Biochemist: An arginine on a strand near the C-terminus stands out in this site, a long, charged side chain beside hydrophobic ones. The target is the sulfurtransferase TusD from Alteromonadaceae, and its partner is a 63-residue minibinder.

Target sequence: MATFGLLVTHAPFEQQHAFTAYRFALSALALGHEIKGVFFYQAGVQNANSYQAGHSDEFNVHQAWVELSAQHGIPLNVCVTAANRRGVINAQDAKDNDRQGFNLTEPFIEVGLGDLVQLSQVSDRVIQF

Starting binder: GKEERLKEIEKMLDAAADALEELGDNNDIIPAELFSGFTHEELIEFIMKTIEKRREKRRKRRQ

Structural biologist: The structures and outcomes we discuss all come from computation, so they are plausible but untested by experiment.

Biochemist: What does Arg55Ile do, in the binder's second helix?

Structural biologist: Predicted binding is weaker. Arg55 forms a salt bridge with the target's Asp124, and with isoleucine the binder cannot be placed reliably. Losing that charge pair is the likely cost, so the starting design remains the current lead.

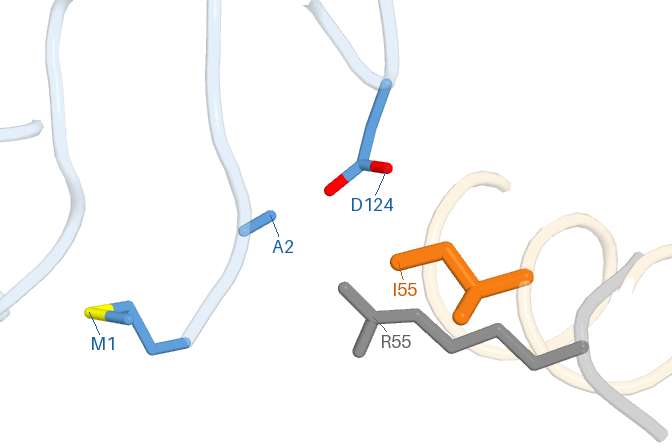
Arg55Ile near target Met1, Ala2 and Asp124, with the old side chain gray, the new one orange and target residues blue. Here and below, any dashes link polar atoms that lie close in one sampled model; the description keeps to bonds found in a majority of the models.

Biochemist: And Ile47Thr, in the same helix?

Structural biologist: That swap is predicted to be tolerated. Ile47 rests against the target's Phe4, Arg125 and Ile127, whereas the smaller, more polar threonine only grazes Phe4. This packing seems dispensable, but with nothing gained, isoleucine stays.

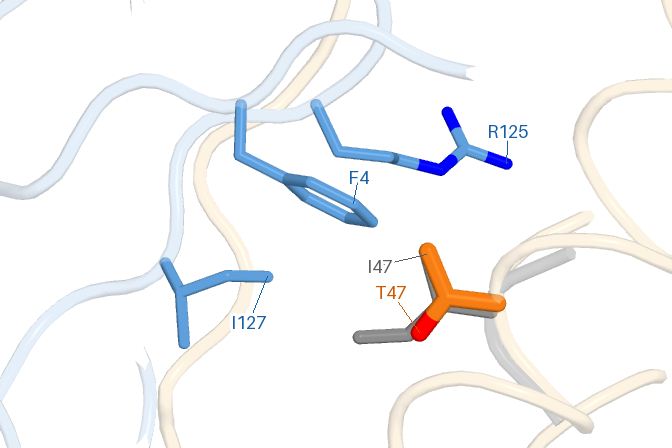
Ile47Thr with target Phe4, Arg125 and Ile127.

Biochemist: How about His40Val, earlier in that helix?

Structural biologist: Predicted binding is much stronger, and this design becomes the current lead. Histidine touches the target's Thr20, Arg23 and Phe24 and hydrogen-bonds to the Phe24 backbone. Valine keeps only the packing with Arg23 and Phe24, but binder Glu41 gains a hydrogen bond to target Ser27, and binder Ile47 reaches Phe24. A compact, nonpolar side chain may let the binder settle better against this target helix.

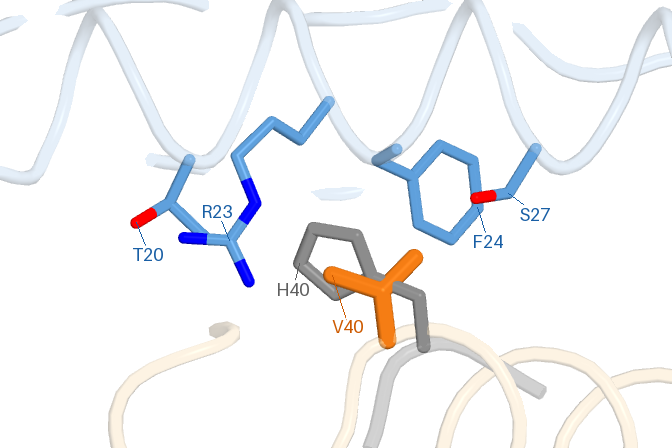
His40Val with target Thr20, Arg23, Phe24 and Ser27.

Biochemist: What happens with Ala32Gly, in the loop after the binder's strand?

Structural biologist: Predicted binding is about the same, so alanine is kept. Glycine gives up contact with target Phe129 but preserves the backbone hydrogen bond to Gln128, which needs no side chain. Binder Leu43 now meets Phe129, and binder Arg54 leans on target Arg125, perhaps compensating.

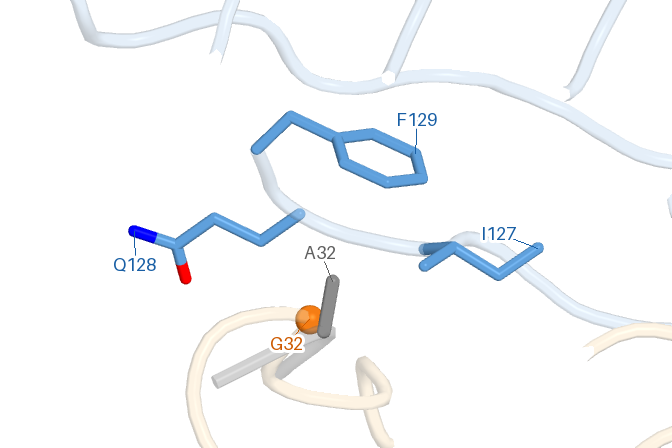
Ala32Gly with target Ile127, Gln128 and Phe129.

Biochemist: Within the strand itself, what about Ile30Glu?

Structural biologist: It is predicted to be severely damaging and is dropped. Ile30 lies against target Arg125 while its backbone pairs with Val126 and Gln128. The glutamate design has no dependable bound arrangement. Although glutamate could in principle attract the arginine, it probably supports this strand pairing less well than a hydrophobic residue does.

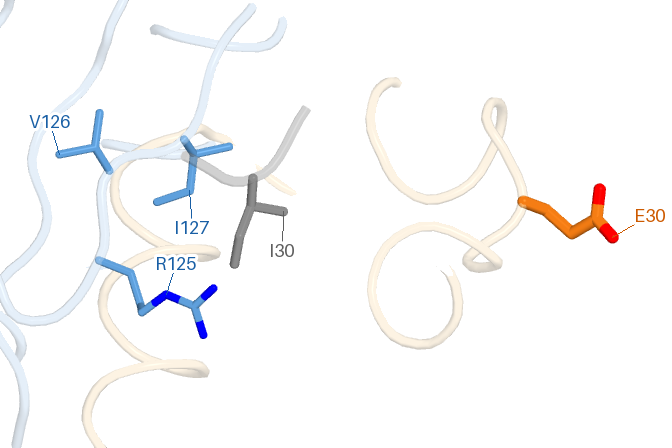
Ile30Glu laid onto the earlier design's pose, with target Arg125, Val126 and Ile127.

Biochemist: Back in the helix, how does Ile47Met fare?

Structural biologist: Predicted binding is essentially unchanged. Methionine, flexible and still nonpolar, keeps the contacts with target Phe4, Arg125 and Ile127 but loses Phe24. That loss appears to matter little, and the current lead stands.

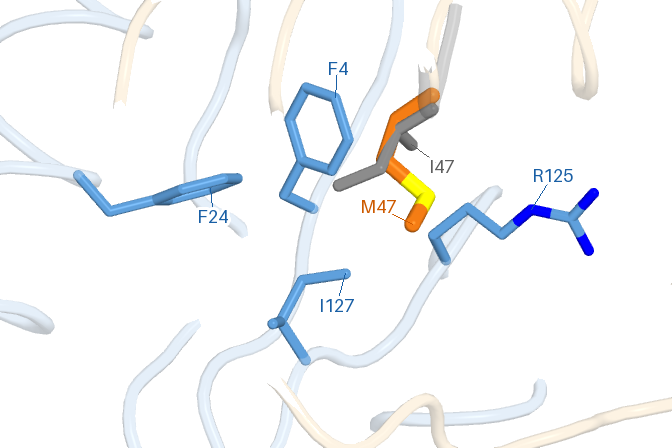
Ile47Met with target Phe4, Phe24, Arg125 and Ile127.

Biochemist: And Ile30Leu in the strand?

Structural biologist: Leucine is predicted to be tolerated, though it is not carried forward. It retains both the packing against target Arg125 and the backbone bonds to Val126 and Gln128, while binder Ile51 slips off Arg125. Set beside glutamate, this suggests that hydrophobic character matters more here than exact branching.

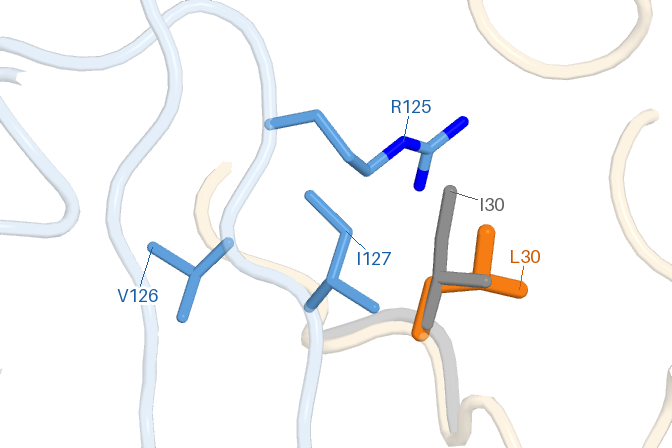
Ile30Leu with target Arg125, Val126 and Ile127.

Biochemist: What does Asp28Leu do, in the loop before the strand?

Structural biologist: Predicted binding is stronger, making this the current lead. Aspartate's salt bridge with target Arg125 gives way to leucine packing against the same residue. Elsewhere, binder Thr50 loses its hydrogen bond to Arg125, binder Ile47 leaves target Phe24, and binder Arg54 no longer sits close to Arg125's like charge. Arginine has a hydrocarbon stem, and covering it may be worth more than a salt bridge that competes with water.

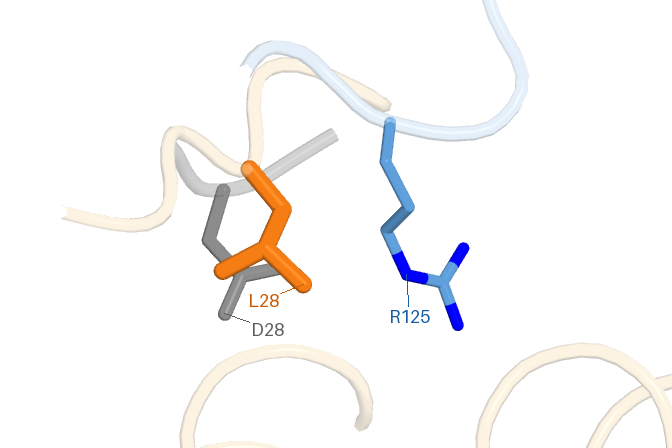
Asp28Leu with target Arg125.

Biochemist: How does the design with Ile47Lys compare?

Structural biologist: Its predicted binding is far weaker, so isoleucine stays. Ile47 sits against target Phe4, Arg125 and Ile127, and with lysine no trustworthy complex emerges. Since threonine and methionine are accepted, the likely problem is a positive charge among hydrophobic groups and next to an arginine.

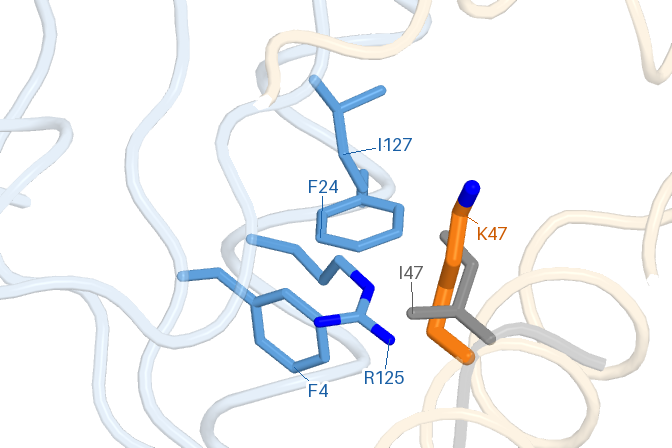
Ile47Lys with target Phe4, Phe24, Arg125 and Ile127.

Biochemist: One residue along, what about Met48Val?

Structural biologist: This swap is predicted to be advantageous and joins the current lead. Methionine contacts target Ala2 and His33, while valine contacts Phe4 and His33. Binder Ile51 loses its own contact with Phe4, and binder Arg54 is again near target Arg125. The shorter side chain may simply fit this edge of the site more easily.

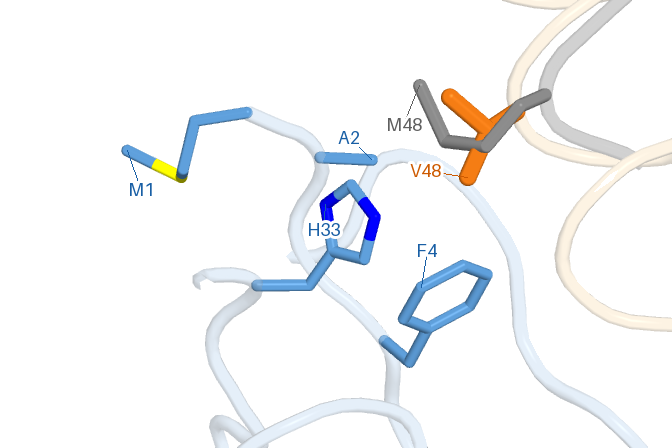
Met48Val with target Met1, Ala2, Phe4 and His33.

Biochemist: Returning to the loop, what follows from Leu28Lys?

Structural biologist: Predicted binding is much weaker, and leucine is retained. The backbone bond to target Val126 survives, but lysine trades the packing against Arg125 for hydrogen bonds to the backbones of Ser120 and Ser123. Those apparently cannot repay uncovering the arginine and bringing another positive charge into its neighborhood, even though binder Arg54 moves away.

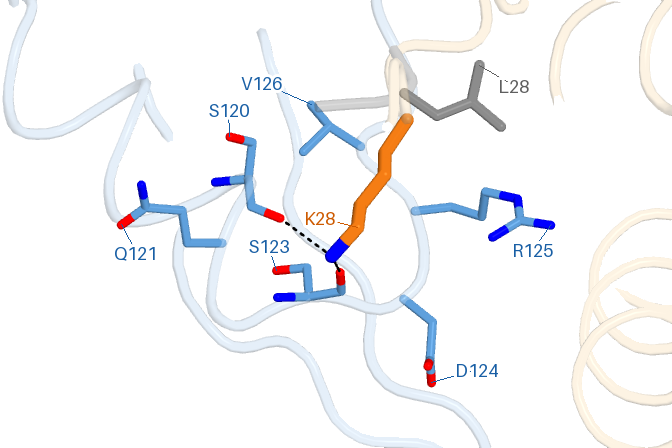
Leu28Lys with target Ser120, Gln121, Ser123, Asp124, Arg125 and Val126.

Biochemist: What is the effect of Ile47Ala?

Structural biologist: Predicted binding holds about level, leaving the current lead in place. Alanine keeps contact with target Phe4 but no longer reaches Arg125 or Ile127. Binder Ile51 replaces Val48 against Phe4, and binder Asn27 meets target Ser120, so small adjustments may make up for the missing bulk.

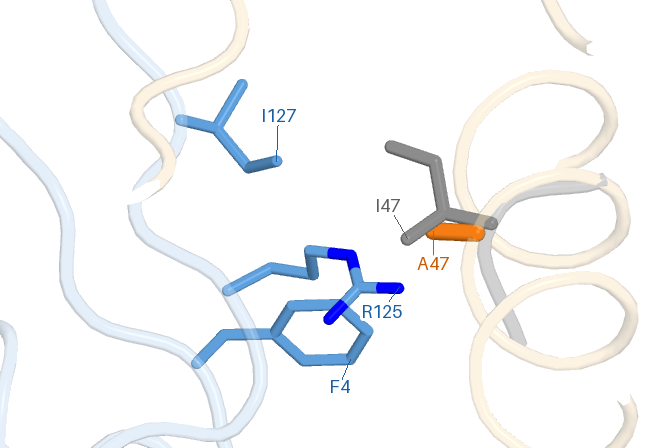
Ile47Ala with target Phe4, Arg125 and Ile127.

Biochemist: And Ile29Glu, in the binder's strand?

Structural biologist: It is predicted to be damaging and is set aside. Isoleucine nestles against target Leu7 and Val126, whereas glutamate touches only Val126. Those nonpolar side chains offer a carboxylate no partner, which probably adds to the cost of the lost packing.

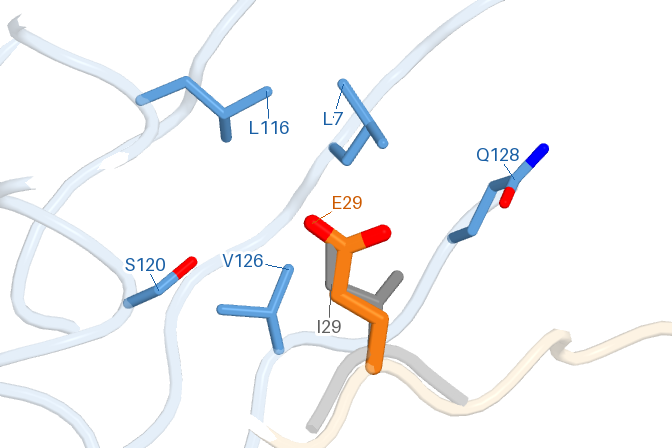
Ile29Glu with target Leu7, Leu116, Ser120, Val126 and Gln128.

Biochemist: How does Arg54Gln do, in the second helix?

Structural biologist: Predicted binding is weaker, so arginine remains. Glutamine replaces a close approach of like charges with a hydrogen bond to target Arg125, and binder Ile51 takes over from Val48 against target Phe4. The local chemistry looks favorable, so the contacts do not explain this result.

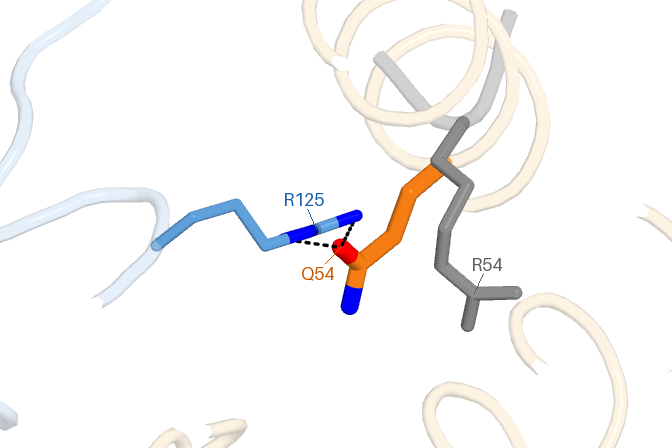
Arg54Gln with target Arg125.

Biochemist: What about Val48Ser?

Structural biologist: Serine is predicted to be tolerated, without displacing valine from the current lead. Where valine presses against target Phe4 and His33, serine merely brushes Ala2 and His33, and binder Ile47 loses target Ile127. Valine's advantage over methionine may therefore owe more to its smaller size than to touching Phe4.

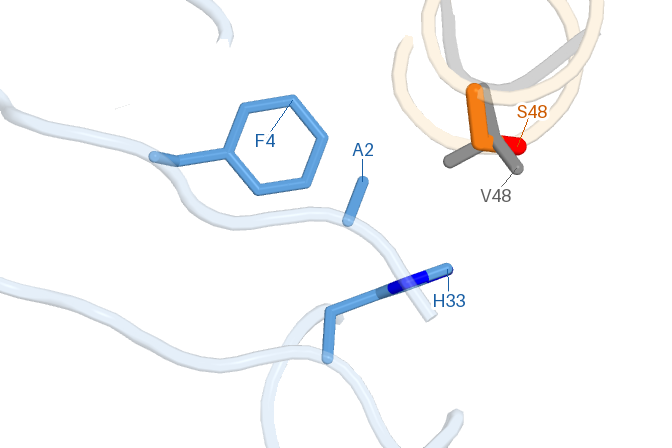
Val48Ser with target Ala2, Phe4 and His33.

Biochemist: And Leu43Phe, in the same helix?

Structural biologist: There is little change in predicted binding, and leucine stays. The larger ring keeps the contact with target Phe24 and extends to Ile127, but binder Ile47 loses its hold on Ile127. The packing seems to be redistributed without a net gain.

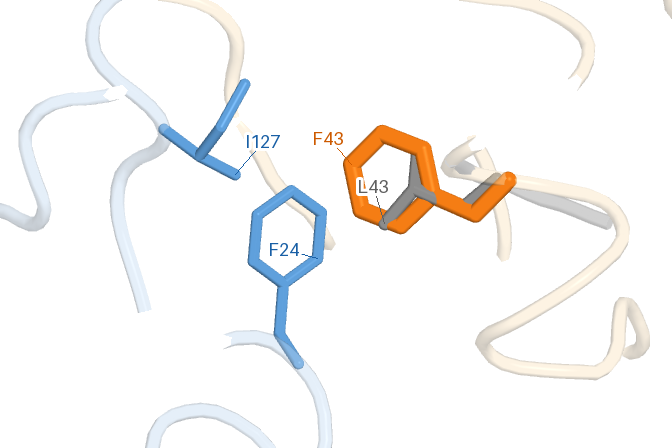
Leu43Phe with target Phe24 and Ile127.

Biochemist: Which design comes out best overall?

Structural biologist: The one carrying Asp28Leu, His40Val and Met48Val. Its predicted binding is much stronger than that of the starting design, and its interface is modelled with confidence.

Final binder: GKEERLKEIEKMLDAAADALEELGDNNLIIPAELFSGFTVEELIEFIVKTIEKRREKRRKRRQ

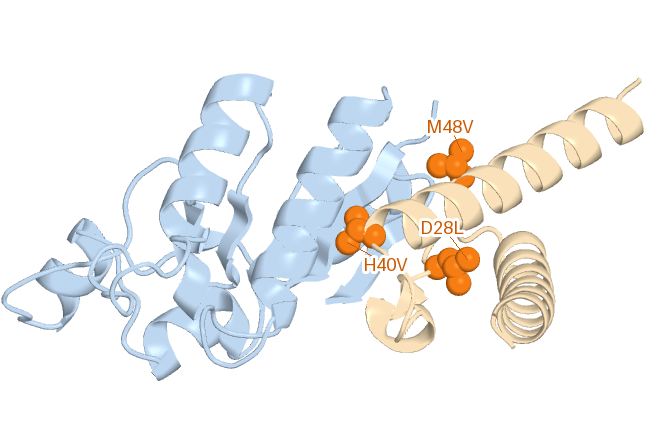
The final complex, with the target pale blue, the binder pale orange and the side chains changed by Asp28Leu, His40Val and Met48Val as orange spheres.

Biochemist: So what does this target want from a binder?

Structural biologist: The predictions favor a short binder strand and its flanking loops pairing, backbone to backbone, with target Val126 and Gln128. Hydrophobic side chains suit this stretch: leucine at 28 and isoleucine or leucine at 30 cover target Arg125, while isoleucine at 29 meets target Leu7 and Val126.

Along the binder's second helix, they favor compact valine at 40 against target Arg23 and Phe24, leucine or phenylalanine at 43, and a small residue such as valine or serine at 48. Binder Ile44 and Ile51 also line the interface, though no swap probes them. Position 47 accepts uncharged side chains of several sizes. Arginine is preferred at 55, opposite target Asp124, and for unclear reasons at 54.

Above all, the predictions argue against putting charge where the binder relies on nonpolar contact: avoid lysine at 28 or 47 and glutamate at 29 or 30.